Designing a minibinder against a DUF59 domain-containing protein

The target is a DUF59 domain-containing protein, with this sequence: MGGSAVVVSPETVRAAVGRVLDPHINVNLDEMGMVSDISIGKQGDVEVSIVFPCLGCPAYTMLKEQVRHQVSRVDGVKSVRVKVDWEGHWDRSQMSERAKLYAQQHGYRI

The starting binder has this sequence: GLNYESFREFRYELEDGFTLYFGVDKDYVNILIEDEYGEKFLARVPKSRVPLRDINRMLNAKSPDEFVDAVNDFRRRYPGLMRFRRLR

Here is the predicted structure of the unmutated complex.
Amino acid sequence: MGGSAVVVSPETVRAAVGRVLDPHINVNLDEMGMVSDISIGKQGDVEVSIVFPCLGCPAYTMLKEQVRHQVSRVDGVKSVRVKVDWEGHWDRSQMSERAKLYAQQHGYRI
Amino acid sequence: GLNYESFREFRYELEDGFTLYFGVDKDYVNILIEDEYGEKFLARVPKSRVPLRDINRMLNAKSPDEFVDAVNDFRRRYPGLMRFRRLR
Repeated sequence: MGGSAVVVSPETVRAAVGRVLDPHINVNLDEMGMVSDISIGKQGDVEVSIVFPCLGCPAYTMLKEQVRHQVSRVDGVKSVRVKVDWEGHWDRSQMSERAKLYAQQHGYRI
Repeated sequence: GLNYESFREFRYELEDGFTLYFGVDKDYVNILIEDEYGEKFLARVPKSRVPLRDINRMLNAKSPDEFVDAVNDFRRRYPGLMRFRRLR
């Protein structure tokens, strides 16, 4: 029996997104506070919304492709859409303590 | 500085199909984002709340890249003042 009949869990999708790392500071997108929403349709259509710290971030394409790849491997997922959440407000207070410490140790201004 | 009778638009396409529009009216600087799915998001910045030179940096940008850089610098300097809201 294939996994396509399985109801898709938001927690499992968030874990999949959490396997994607920010290329600059080697922490995952969830630790960066960049995952603002996960929407799951009845047909296994998943939409992941990502808040980016800046407009025109050069990593957009690479990160979206990596998120799409990881989420597409989750049981029950039939399609994946990765969107930028322009309504979301990102600031460093949304980062995990690990991510904040890493940025501080490397002189990274966020 | 600002010319309220002129409306300037930059069409800036990000690699994944985002389009930015920029306009200035009497009281606001307006930035509109249209995503690849046709959803639109508007930010309106009150001109009374920022120094004119910061508005002029956005208005006087010579390329889409310069415009995006000016907007990003603005967002860092004035946290929370440029907020995008979905248009219905």

All complexes described here are computed models, and every binding outcome is a prediction drawn from them rather than a measurement.

The first step puts aspartate in place of the binder's Glu39, a strand residue that forms a salt bridge with target Lys83. The variant is predicted to associate about as readily as the starting design, which remains the incumbent, or best design so far. Asp39 keeps the bridge, suggesting that either length of acidic side chain can reach the lysine.

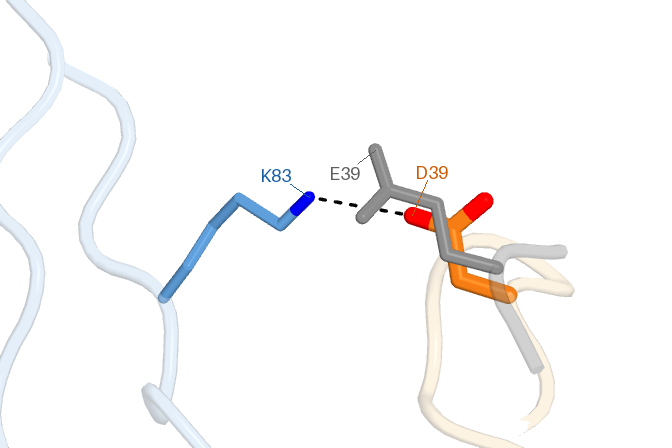
Aspartate (orange) in place of Glu39 (gray), with target Lys83 in blue. Each close-up shows one of several predicted models, with close polar atoms joined by dashes; the text follows the consensus of the predictions, so the two can differ.

The next step tries glutamine in place of Val68, which sits in the binder's second helix against target Leu55. In the model this appears to have little effect on binding, and it is not kept. Gln68 hydrogen bonds to the backbone of target Leu55 and Gly56, perhaps making up for the lost nonpolar contact.

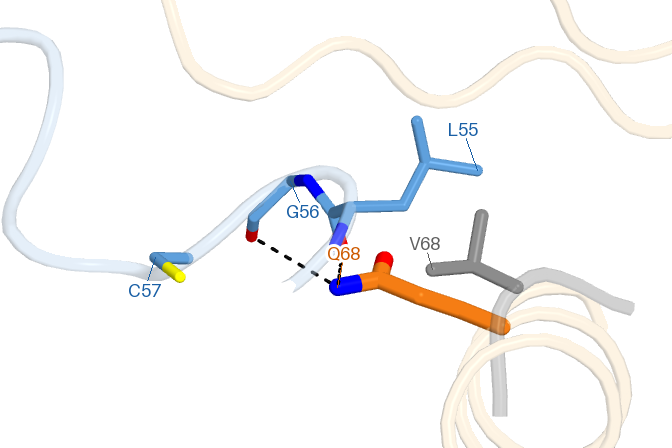
Glutamine in place of Val68, with target Leu55, Gly56 and Cys57.

Histidine in place of Arg86 alters a binder loop residue whose backbone hydrogen bonds to target Glu87 and whose positive charge lies near that of target Lys83. The variant is expected to keep roughly the affinity of the incumbent, which stays. The backbone bond survives and the like-charge pairing disappears, so that repulsion probably costs little.

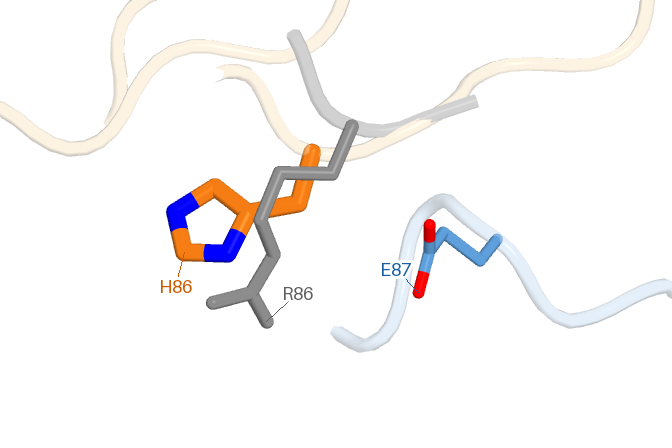
Histidine in place of Arg86, with target Glu87.

Asparagine in place of Phe41 comes together with leucine in place of Val68. Phe41, on the binder's fourth strand, rests against target Trp86 and Glu87, while Val68 meets target Leu55. The prediction flags a possible large loss of affinity, and both are dropped. The variant cannot be placed reliably on the target, so its contacts are unknown. Losing the aromatic ring is a plausible cause, but this step cannot separate the substitutions.

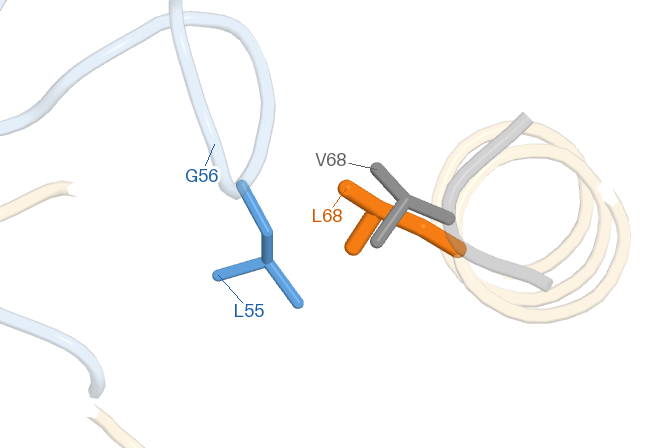
Leucine in place of Val68, with target Leu55 and Gly56.

Valine in place of Ile33 is paired with leucine in place of Arg75. Ile33, on the binder's third strand, contacts target Trp86, and helical Arg75 only grazes target Cys54 and Leu55. The pair leaves an about equally good predicted binder and is not adopted. Val33 still reaches the tryptophan, while Leu75 makes no lasting contact. Apparently little is lost, although opposing effects could cancel.

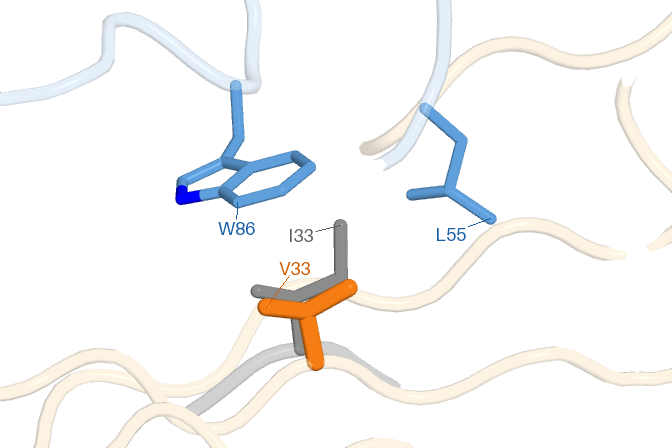
Valine in place of Ile33, with target Leu55 and Trp86.

Next the binder receives tyrosine in place of Glu39, the partner of target Lys83, and leucine in place of Arg83, a loop residue that brushes target His89. Compared with the incumbent, it shows a large loss of computed affinity and is set aside. No dependable binding arrangement emerges. Tyrosine cannot form the salt bridge, which may matter, but the leucine could also contribute.

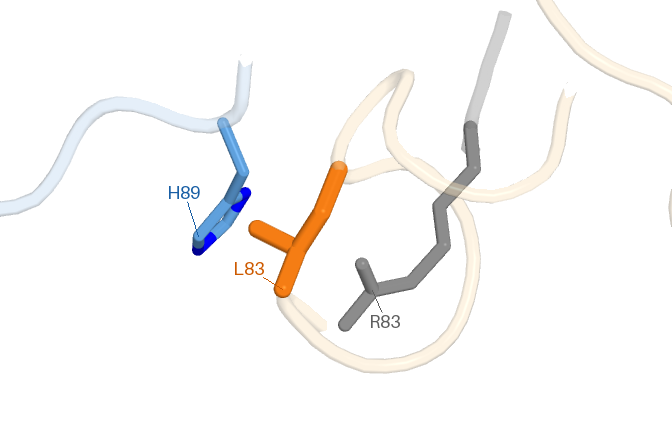
Leucine in place of Arg83, with target His89, the variant laid onto the earlier design's pose.

Arginine in place of Phe41 puts a charge where the binder's ring meets target Trp86 and Glu87. This variant is predicted to associate less readily than the incumbent and is not kept. Arg41 still touches the tryptophan but not the glutamate, and binder Tyr37 and Glu39 both lose hold of target Lys83. A flexible, charged chain probably covers this surface less well than a flat ring.

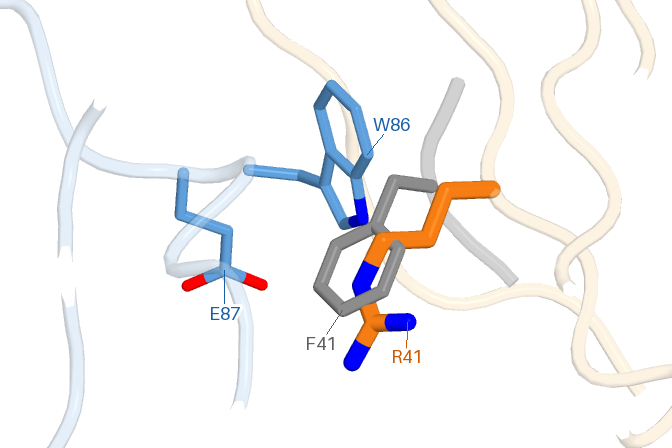
Arginine in place of Phe41, with target Trp86 and Glu87.

Methionine in place of Phe41 offers the same target residues, Trp86 and Glu87, a flexible nonpolar chain. It appears to impair modelled binding, so the incumbent stands. Met41 also keeps the tryptophan contact and loses the glutamate. Since this happens without any added charge, the shape of phenylalanine likely matters beyond its hydrophobicity.

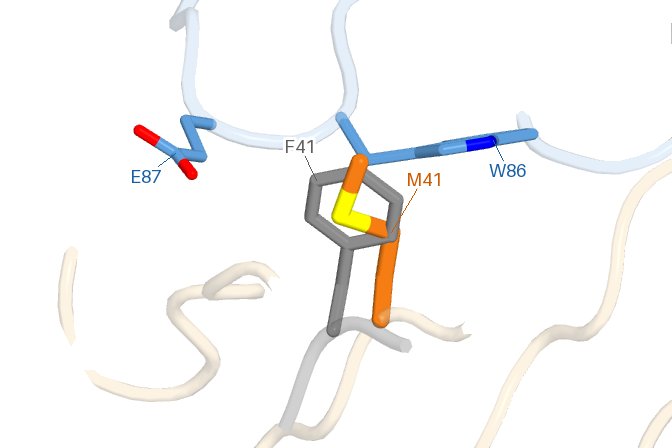
Methionine in place of Phe41, with target Trp86 and Glu87.

The following step combines aspartate in place of Phe18 with threonine in place of Val68. Phe18, on the binder's second strand, lies against target Tyr60, Val84 and Trp86, and Val68 against target Leu55. The variant is expected to gain affinity and becomes the incumbent, carrying both substitutions forward. Asp18 hydrogen bonds to target Trp86, Thr68 retains the leucine contact, and binder Glu15 and Asp16 gain backbone hydrogen bonds to target Thr61. Removing the bulky ring may let that neighboring loop settle closer, though neither substitution can take the credit alone.

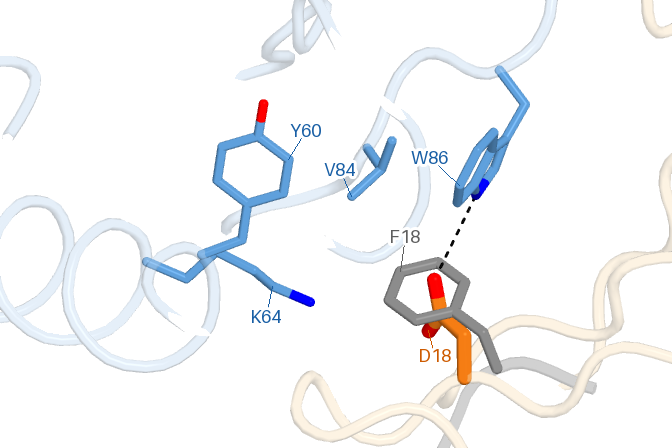
Aspartate in place of Phe18, with target Tyr60, Lys64, Val84 and Trp86.

Aspartate in place of Glu39 returns, now with lysine in place of Arg85. The binder's glutamate pairs with target Lys83, and its loop arginine only skims target Glu87. The prediction flags a possible affinity gain, and this variant becomes the incumbent. Both positions keep their contacts, while new salt bridges join binder Asp18 to target Lys64 and binder Asp35 to target Lys83. These may explain the gain. Asp39 alone makes little difference in the starting design, so the cause could be Lys85, the combination or the changed background.

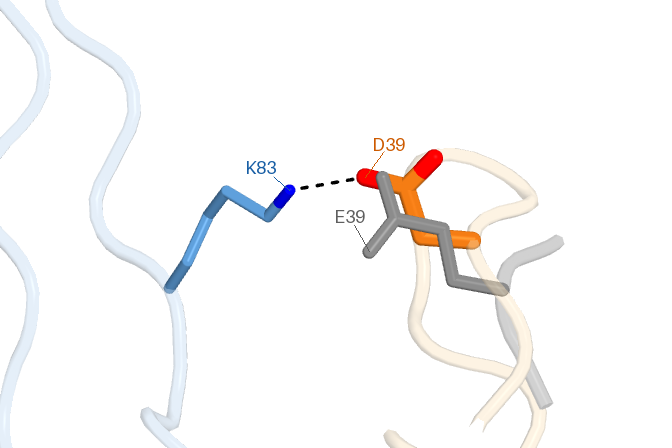
Aspartate in place of Glu39, with target Lys83.

Lysine in place of Tyr37 changes a binder loop residue that lies along target Arg81 and Lys83 and hydrogen bonds to the backbone of target Val82. This leaves a weaker predicted binder, which is discarded. Lys37 touches target Arg81, bringing like charges together. The binder shifts, and its Asp18 loses its bonds to target Lys64 and Trp86. Repulsion and the loss of the tyrosine's anchoring are both likely contributors.

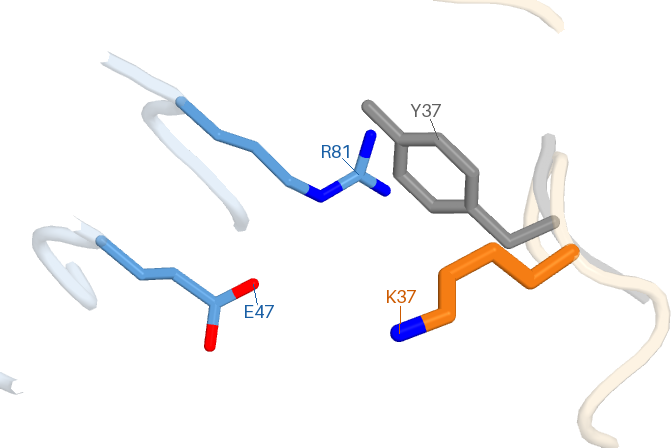
Lysine in place of Tyr37, with target Glu47 and Arg81, the old binder laid onto the new pose.

Phenylalanine in place of Ile33 enlarges a binder side chain that touches target Trp86. Against the incumbent, the variant shows a large loss of predicted affinity and is not kept. Phe33 still meets the tryptophan, but binder Leu14 loses contact with target Leu55 and Trp86. A new salt bridge from binder Asp16 to target Lys64 evidently does not compensate. The ring may be too bulky to fit among its neighbors.

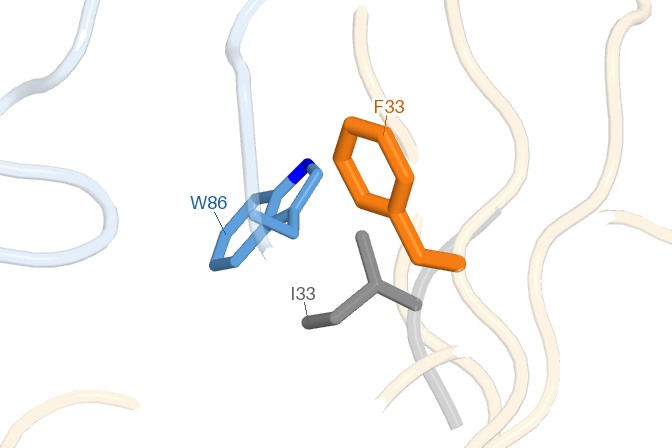
Phenylalanine in place of Ile33, with target Trp86.

Arginine in place of Phe41 now accompanies glutamine in place of the binder's loop residue Phe84. Both rings contact target Trp86, and Phe41 also meets target Glu87. The variant is predicted to associate far less readily, so the incumbent stays. The binder moves, with Arg41 hydrogen bonding to the backbone of target Val84 and Gln84 to that of target Trp86, while binder Asp18 loses its bridge to target Lys64. The new polar bonds seem a poor exchange for aromatic packing, though the glutamine's share is unknown.

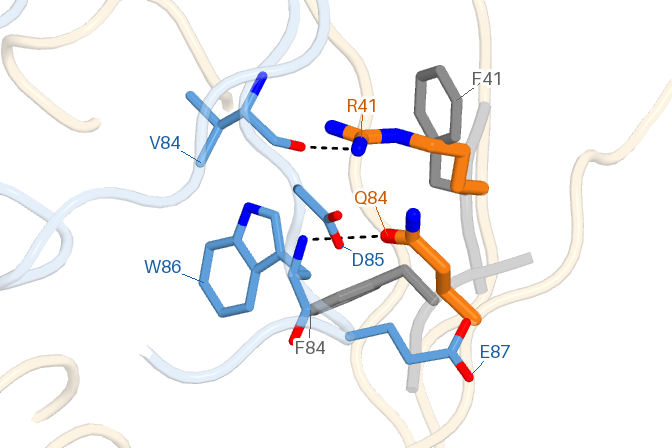
Glutamine in place of Phe84 and arginine in place of Phe41, with target Val84, Asp85, Trp86 and Glu87, the old binder laid onto the new pose.

Valine in place of Ile33, this time alone, trims the binder side chain beside target Trp86. It appears to improve modelled binding and is carried into a new incumbent. Val33 keeps the contact, binder Leu20 now reaches the tryptophan too, and binder Asp16 settles against target Lys64, although some contacts of binder Leu14 and Glu15 lapse. The smaller residue may let the tryptophan nestle closer to the sheet. In the earlier pairing, Leu75 or the different background may obscure this benefit.

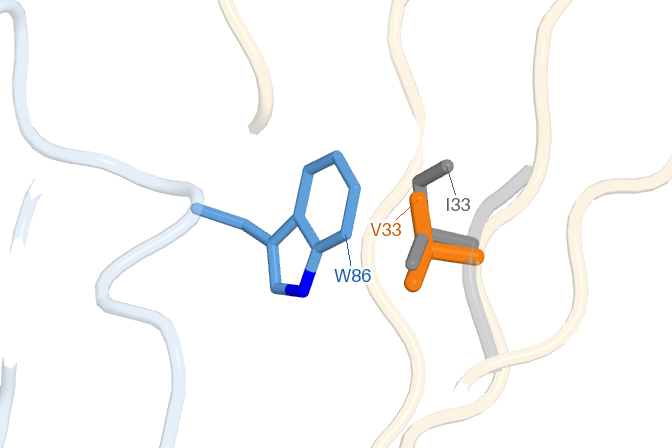
Valine in place of Ile33, with target Trp86.

Phenylalanine in place of Leu14 alters the binder's first strand, where the leucine now rests on target Trp86. The variant is expected to lose affinity and is dropped. Phe14 finds no stable contact, binder Asp18 stops leaning on the tryptophan, and binder Asp16 loses its backbone hydrogen bond to target Lys64. The rigid ring probably cannot occupy the space that leucine fills.

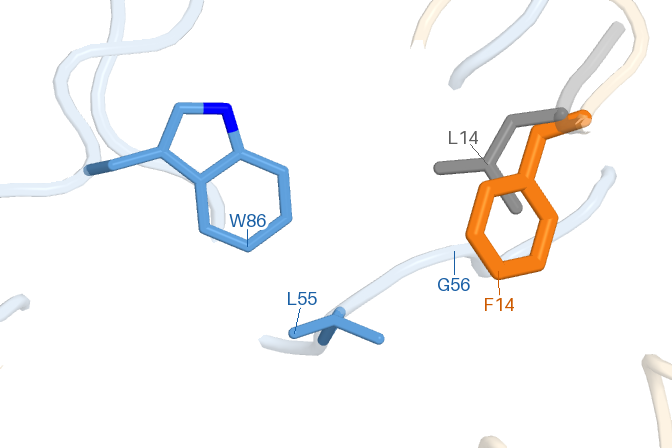
Phenylalanine in place of Leu14, with target Leu55, Gly56 and Trp86.

Tyrosine in place of Val33 comes with glutamate in place of Arg86. The binder's valine touches target Trp86, while its arginine lies near target Lys83 and bonds through its backbone to target Glu87. The prediction flags a possible large loss of affinity, and neither is kept. Tyr33 contacts target Leu55 and Trp86, Glu86 has no consistent partner, and binder Asp18 loses its hold on the tryptophan. Crowding would fit the result for Phe33, but the lost backbone bond may also count.

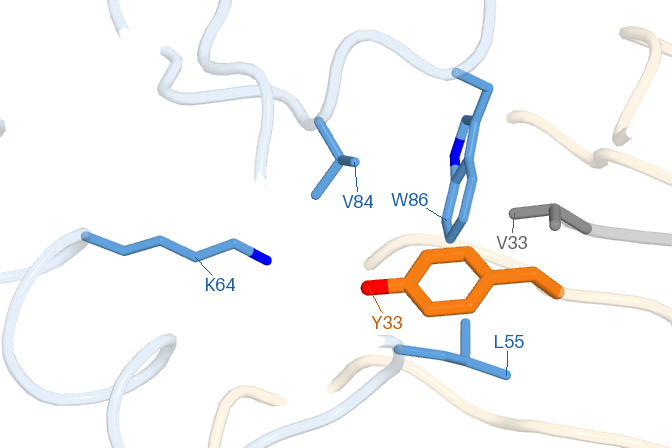
Tyrosine in place of Val33, with target Leu55, Lys64, Val84 and Trp86.

The best design overall carries Asp18, Val33, Asp39, Thr68 and Lys85. It is predicted to bind far better than the start, and its interface is modelled with confidence.

Its sequence is: GLNYESFREFRYELEDGDTLYFGVDKDYVNILVEDEYGDKFLARVPKSRVPLRDINRMLNAKSPDEFTDAVNDFRRRYPGLMRFKRLR

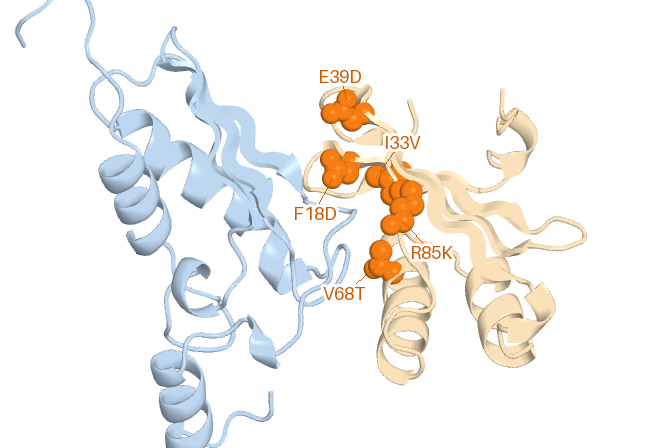
The whole final complex, with the target pale blue, the binder pale orange and the side chains that differ from the start as orange spheres.

The predictions favor a binder that surrounds target Trp86 with well-fitted nonpolar side chains: aromatic Phe41 and Phe84, and aliphatic Leu14, Leu20 and Val33. Phenylalanine does better than methionine or arginine at binder position 41, whereas positions 14 and 33 do better without a ring. The case for Phe84 rests on its contacts and a paired substitution, and that for Leu20 on contacts alone.

Around this center, the models favor acidic residues facing the target's positive charges. Binder Asp16, Asp18 and Glu36 pair with target Lys64, Glu36 also reaches target Arg68, and binder Asp35 and Asp39 pair with target Lys83. Binder Tyr37 lies along the target strand from Arg81 to Lys83. The binder's helix meets target Leu55 through Thr68, Asn72 and Arg75, and position 68 seems to tolerate polar side chains. The predictions argue against a positive charge beside target Arg81, extra bulk crowding target Trp86, and trading the rings around that tryptophan for polar side chains.